Nanobody changes against a Flavobacteriales HPt domain-containing protein

The binder covered a mostly helical surface of an HPt domain-containing protein from Flavobacteriales, where aliphatic and aromatic side chains lay among basic ones. Nothing was measured in the lab: every structure was computed, and each effect was called from the modelled interface.

Target sequence: MDKHYDLTYLHQVFHGQEAKVRRIVALFVARAEVLDRQMMSCIRQSRLFDLHPVATTLSAGVRMLGLTSLESLVQDIERCSKERVDMHRLPALVSQLHGSLNAVCQSMSQDLARS

Starting nanobody sequence: QVQLVESGGGLVQAGGSLRLSCAASGNNGIILAMGWYRQTPGSQRELVATIFGDGWFDAGNTNYVDSVKGRFTISGDNAKNTVYLQMSSLKPEDTAVYYCNLFAFDTSTGDFYQYWGQGTQVTVSS

Predicted complex (target, then binder):
Amino acid sequence: MDKHYDLTYLHQVFHGQEAKVRRIVALFVARAEVLDRQMMSCIRQSRLFDLHPVATTLSAGVRMLGLTSLESLVQDIERCSKERVDMHRLPALVSQLHGSLNAVCQSMSQDLARS
Amino acid sequence: QVQLVESGGGLVQAGGSLRLSCAASGNNGIILAMGWYRQTPGSQRELVATIFGDGWFDAGNTNYVDSVKGRFTISGDNAKNTVYLQMSSLKPEDTAVYYCNLFAFDTSTGDFYQYWGQGTQVTVSS
């Protein structure tokens, strides 16, 4: 499977500091799992407006780690919850993000283990 | 708490120079980049220049928008936690509010984050 993420920018920023890049990725993966659980909880409890700050927090890491398969999902969740439009889409969007995010985080964790 | 304090803006004649400064304080994360953006009324914020990396200020770790290449220089002073934008050969089109930006990673939470300064006005008269 082709990579689900792109660390080119982090390697450019921290060239020669592989341990720092690995630490950033590991900490992001742990944080993404927390944010994922928070979003799923928001859906189960119908707290749809609480999705906006969580999605915004995740969005920066999605861009920085080149998680291109997640970009539109996170942007849609962010927009719908912030602007209060198309809110009926949020349960399906969060469910789709949950699956895709878990797959990407698993891939990153496996790659960190080989290095 | 991260704070960014900009200074150095003002009114200048076309062809003139200005030097913007942005002093950062309170940052506890790993800085990935600092930079300058500018904005005119009714437009989106535009990237002007960025300086990247753990060492911030190594040569070659900079990026500029094409319209300022050869005229503007971003640099920094690690001892003062300050980034600078030296602007030369200024044109009326450079008139804007200039914002300092810091982009970093918080090792205690695992979040990427950014901070913006309040902005400093640069006005270039023809």

Residues were numbered sequentially along each chain, not by an antibody scheme. Each round was made on, and compared with, the best design so far, called the template.

Round 1. The pair p.Phe105Ile and p.Asp111Glu, both in CDR3, was likely a large setback. In the template, Phe105 rested against the target's Ile24 and Leu27, while Asp111 lay against target Thr57 and formed a salt bridge with Arg31. The variant could not be placed reliably on the target. Isoleucine removed a flat ring and glutamate moved the charge farther out, but their effects could not be separated. The starting design remained the template.

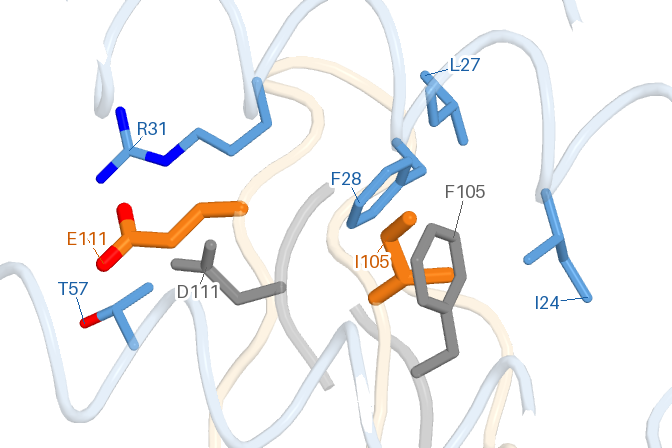
The p.Phe105Ile and p.Asp111Glu changes near target Ile24, Leu27, Phe28, Arg31 and Thr57, with old side chains gray, new ones orange and target residues blue. Throughout, dashed lines are the polar contacts of just the one model drawn; a bond that most other predictions lack is treated as absent in the text.

Round 2. With p.Ala33Gly in place, predicted binding was much weaker than for the template. Ala33, in CDR1, had only grazed the target's Tyr9, and the variant had no dependable binding mode. So faint a contact hardly explained the loss, though glycine may have made the loop too flexible. The change was dropped.

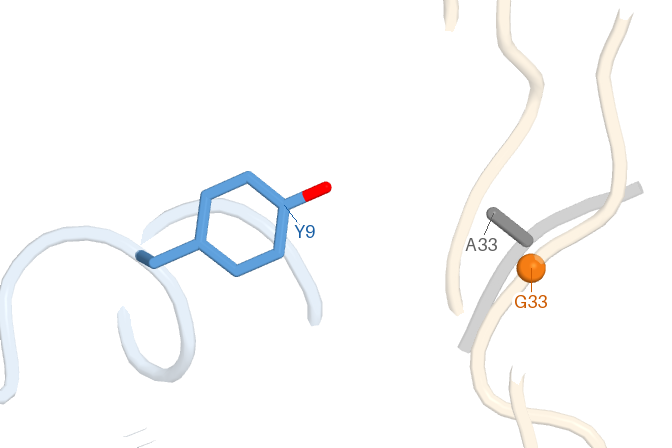
The p.Ala33Gly change beside target Tyr9.

Round 3. For p.Asp111Ala, predicted affinity was severely compromised. Alanine removed the carboxylate that had paired with the target's Arg31, and the complex became uncertain. Made alone, this change showed that the CDR3 aspartate mattered in the model, probably through its salt bridge. Asp111 was kept.

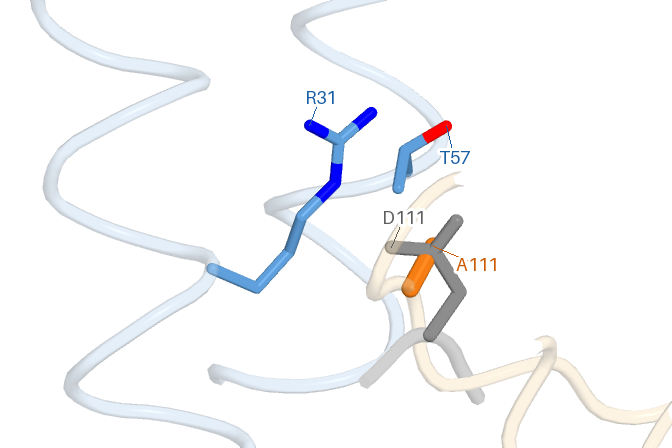
The p.Asp111Ala change with target Arg31 and Thr57.

Round 4. Together, p.Phe103Tyr and p.Asp111Leu likely made the nanobody a far looser binder. Phe103, in CDR3, had leaned on the target's Met64 and now carried a hydroxyl, while leucine offered no charge to target Arg31. No trustworthy arrangement emerged. Round 3 suggested that losing the aspartate could have been enough, so the tyrosine's own effect remained unknown. Neither change was kept.

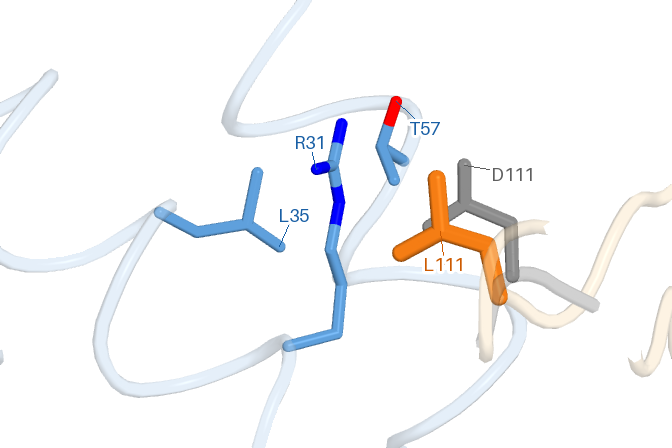
The p.Asp111Leu change near target Arg31, Leu35 and Thr57.

Round 5. Variant p.Ala33Ser showed a gain in computed affinity. Where alanine had just brushed the target's Tyr9, the serine hydroxyl made a hydrogen bond to it. Nearby, the binder's Leu32 picked up target Val13, and Phe52 in CDR2 picked up Gln12 and Val13, while binder Ile30 let go of Lys20 and Ile24. A small polar group seemed to suit the tyrosine and to settle both loops on that helix. This variant became the template.

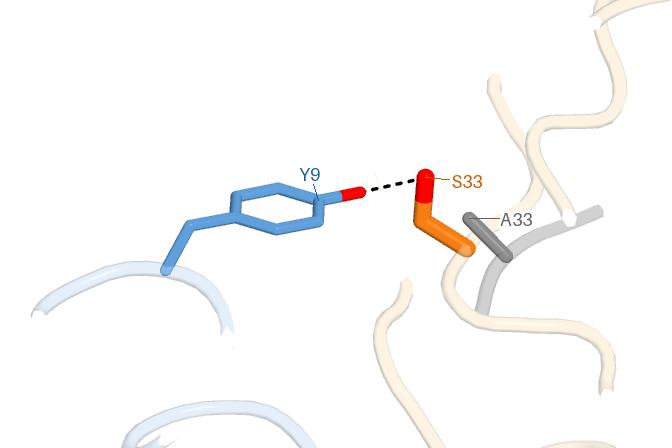
The p.Ala33Ser change beside target Tyr9.

Round 6. Taken alone, p.Gly110Ser was predicted to bind much less tightly than the template. Gly110, in CDR3, had made only glancing contact with the target's Leu27, Phe28 and Arg31, and the serine variant found no convincing fit. There may have been no room for a side chain, or the loop may have needed a backbone shape that favors glycine. Gly110 stayed.

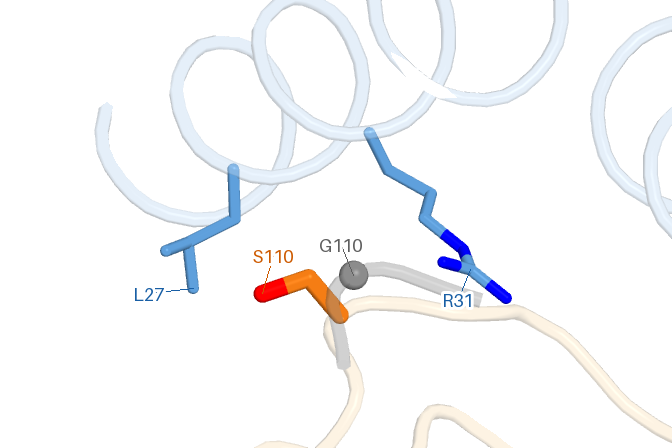
The p.Gly110Ser variant laid onto the earlier design's pose, near target Leu27 and Arg31.

Round 7. The change p.Gln114Glu was likely an improvement. Gln114, late in CDR3, had scarcely reached the target's Arg63, whereas glutamate formed a salt bridge with it. Adding a negative charge at almost the same size probably accounted for the gain, which came even though the binder's Leu32 lost contact with target Met64. Glu114 joined Ser33 in the template.

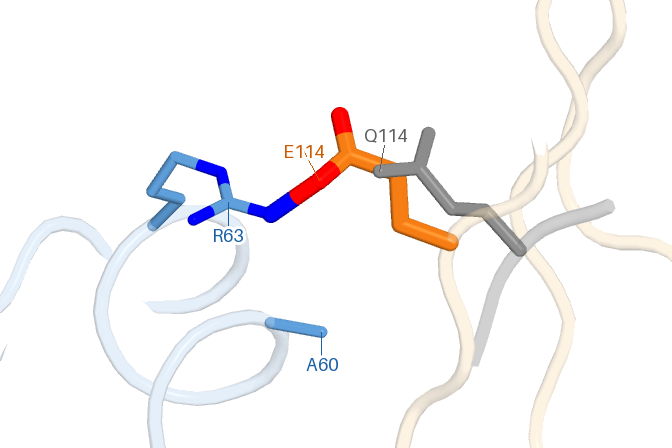
The p.Gln114Glu change with target Ala60 and Arg63.

Round 8. With p.Leu32Gln in place, modelled binding was far weaker. Leu32, in CDR1, had nestled against the target's Tyr9, Val13 and Phe14. With glutamine, the nanobody's position on the target was unresolved. A polar amide was presumably a poor partner for this largely hydrophobic patch, and the template was unchanged.

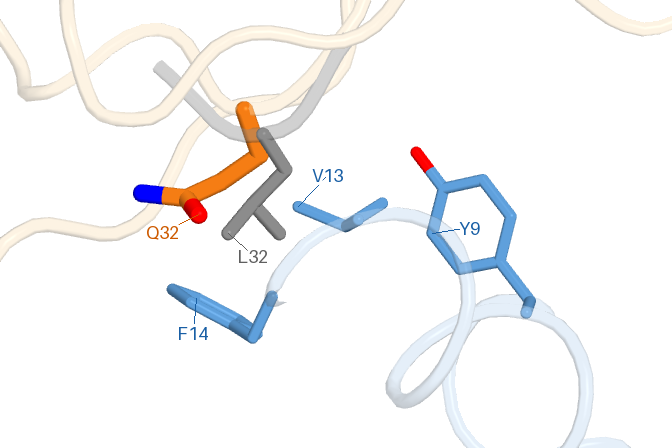
The p.Leu32Gln change among target Tyr9, Val13 and Phe14.

Round 9. For p.Phe103Leu, predicted affinity was compromised. Leucine still touched the target's Met64, as phenylalanine had. However, binder Ser33 no longer lay snugly against target Tyr9, and binder Ile30 gained a contact with Phe14. The shorter, branched side chain may have filled the space less well and let CDR1 shift. It was not carried forward.

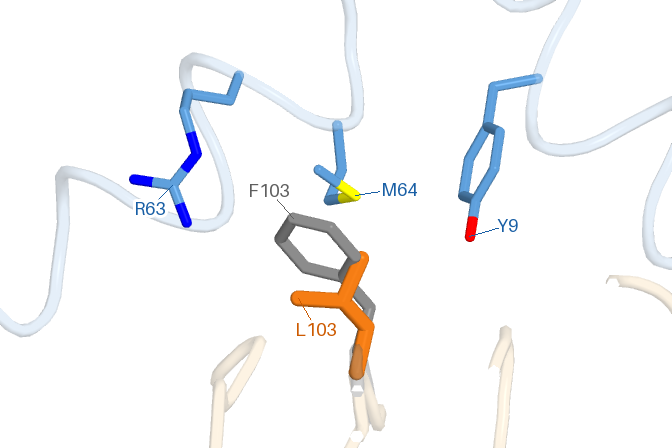
The p.Phe103Leu change near target Tyr9, Arg63 and Met64.

Round 10. The change p.Phe105Thr likely made the nanobody a much looser binder. The ring that had covered the target's Ile24 and Leu27 gave way to a small, partly polar side chain, and no reliable complex was obtained. Those two aliphatic residues apparently needed a large nonpolar partner. Phe105 was retained.

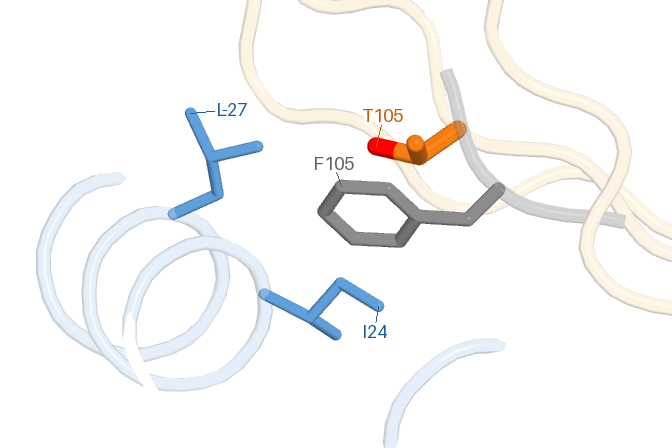
The p.Phe105Thr change opposite target Ile24 and Leu27.

Round 11. The variant combining p.Ile31Arg and p.Phe103Lys showed a gain in predicted affinity. Position 31, in CDR1, had no persistent target contact before or after. Lys103 kept the contact with target Met64 and added Tyr9, and the binder's Phe112 gained target Leu10. Lysine's long, flexible chain may have spanned a gap that phenylalanine and leucine had not, but neither change was tried alone, so the credit belonged to the pair. Both entered the template.

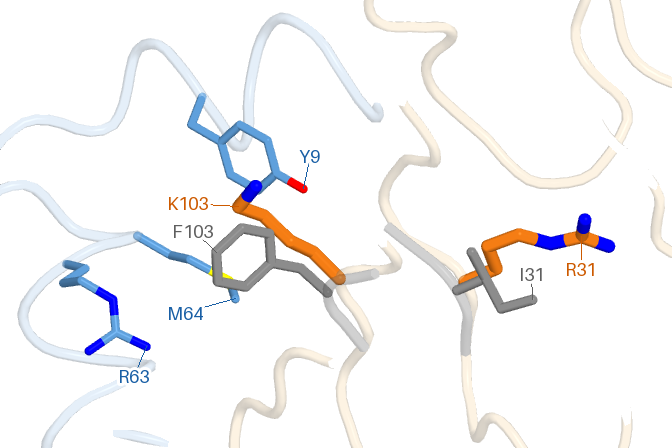
The p.Ile31Arg and p.Phe103Lys changes, with target Tyr9, Arg63 and Met64.

Round 12. Taken together, p.Trp56Phe and p.Phe105Ile were expected to bind far less tightly than the template. Position 56, in CDR2, made no lasting contact with either side chain. Ile105 still met the target's Ile24 and Leu27, but CDR1 was rearranged. Binder Ile30 gained target Phe14, Lys20 and Ile24, Leu32 lost Tyr9 and Val13, and Ser33 lost its hydrogen bond to Tyr9. In light of round 10, the missing ring at 105 was the likelier cause, though it was not isolated here. Both changes were discarded.

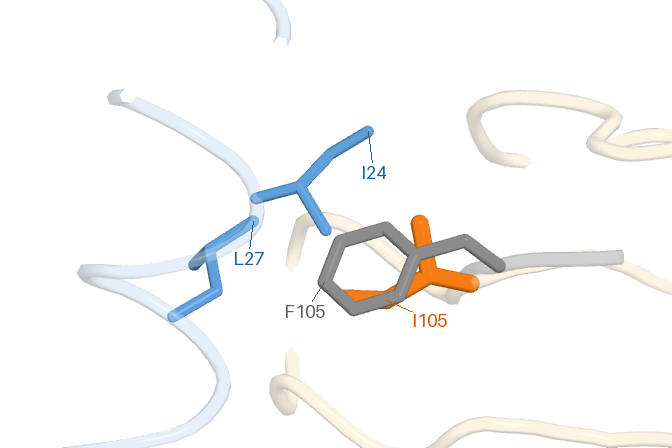
The p.Phe105Ile change opposite target Ile24 and Leu27.

Round 13. The change p.Trp56Leu was likely a wash. Neither tryptophan nor leucine touched the target consistently, which fitted a CDR2 position outside the interface. That tolerance also supported suspecting position 105 in round 12. The template kept Trp56.

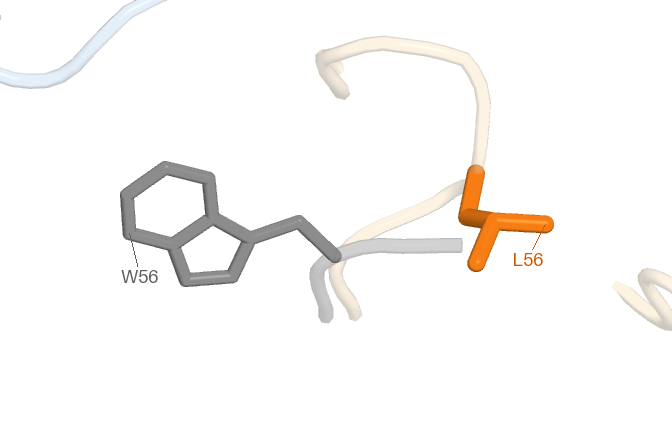
The p.Trp56Leu change, with the old binder laid onto the new pose and no target residue near enough to draw.

Round 14. With p.Phe112Leu in place, computed binding was weaker than for the template. Phe112, in CDR3, had sat among the target's Leu10, Ile24, Phe28, Ala60, Gly61, Met64 and Leu65. Leucine held only Gly61, Met64 and Leu65, and binder Thr107 lost target Leu27. Although hydrophobic, leucine seemed too small to fill this pocket, and Phe112 stayed.

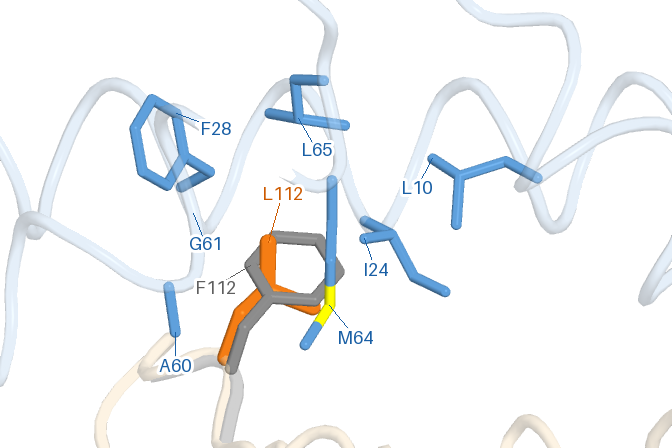
The p.Phe112Leu change among target Leu10, Ile24, Phe28, Ala60, Gly61, Met64 and Leu65.

Round 15. For p.Ser33Ile, predicted affinity was badly compromised. Isoleucine touched the target's Tyr9 and Met64 but could not make serine's hydrogen bond, and binder Leu32 and Lys103 both lost contact with Tyr9. Its branched bulk probably crowded these neighbors away. Ser33 was kept.

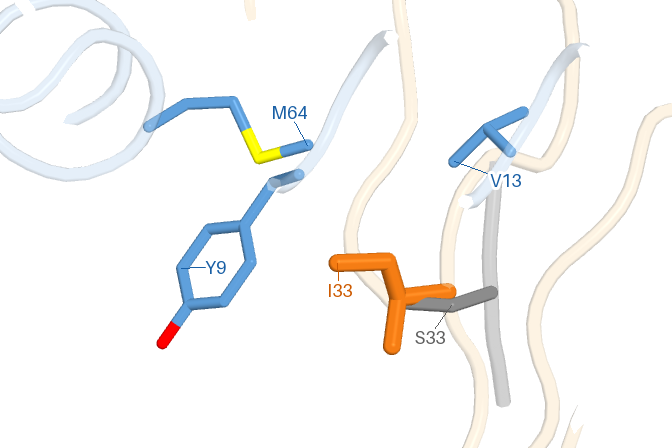
The p.Ser33Ile change near target Tyr9, Val13 and Met64.

The best design overall was the template from round 11, carrying p.Ile31Arg, p.Ala33Ser, p.Phe103Lys and p.Gln114Glu. It was predicted to bind far better than the starting nanobody, and its interface was modelled with confidence.

Final sequence: QVQLVESGGGLVQAGGSLRLSCAASGNNGIRLSMGWYRQTPGSQRELVATIFGDGWFDAGNTNYVDSVKGRFTISGDNAKNTVYLQMSSLKPEDTAVYYCNLKAFDTSTGDFYEYWGQGTQVTVSS

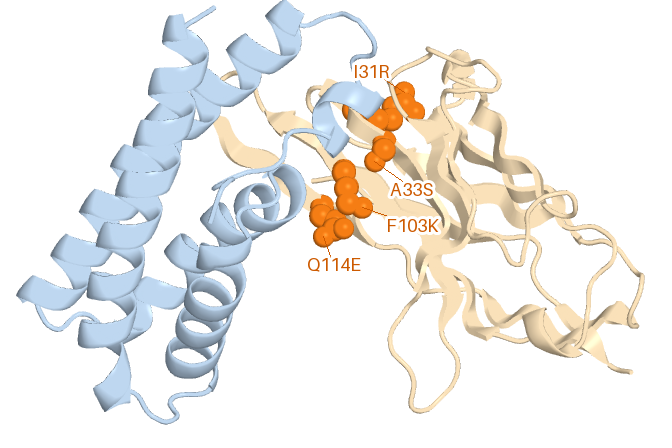
The whole final complex, with the target pale blue, the binder pale orange and the side chains that differ from the start as orange spheres.

Against this target, the predictions favored a hydrophobic center supported by specific polar contacts. In CDR3, they favored phenylalanine at 112 to fill the pocket around target Phe28 and Met64, and at 105 to cover Ile24 and Leu27. They also favored acids facing the target's arginines, Asp111 for Arg31 and Glu114 for Arg63. Around the target's Tyr9 helix, the preferred arrangement had nonpolar Leu32 and small, hydrogen-bonding Ser33, alongside Phe52, which was never varied. Lys103 was favored as tested, in company with binder Arg31, while position 56 appeared tolerant. The predictions argued against shrinking the ring at 105 or 112, removing the charge at 111, replacing Gly110 with serine, putting a polar amide at 32 or leucine at 103, and giving position 33 either a bulky side chain or none.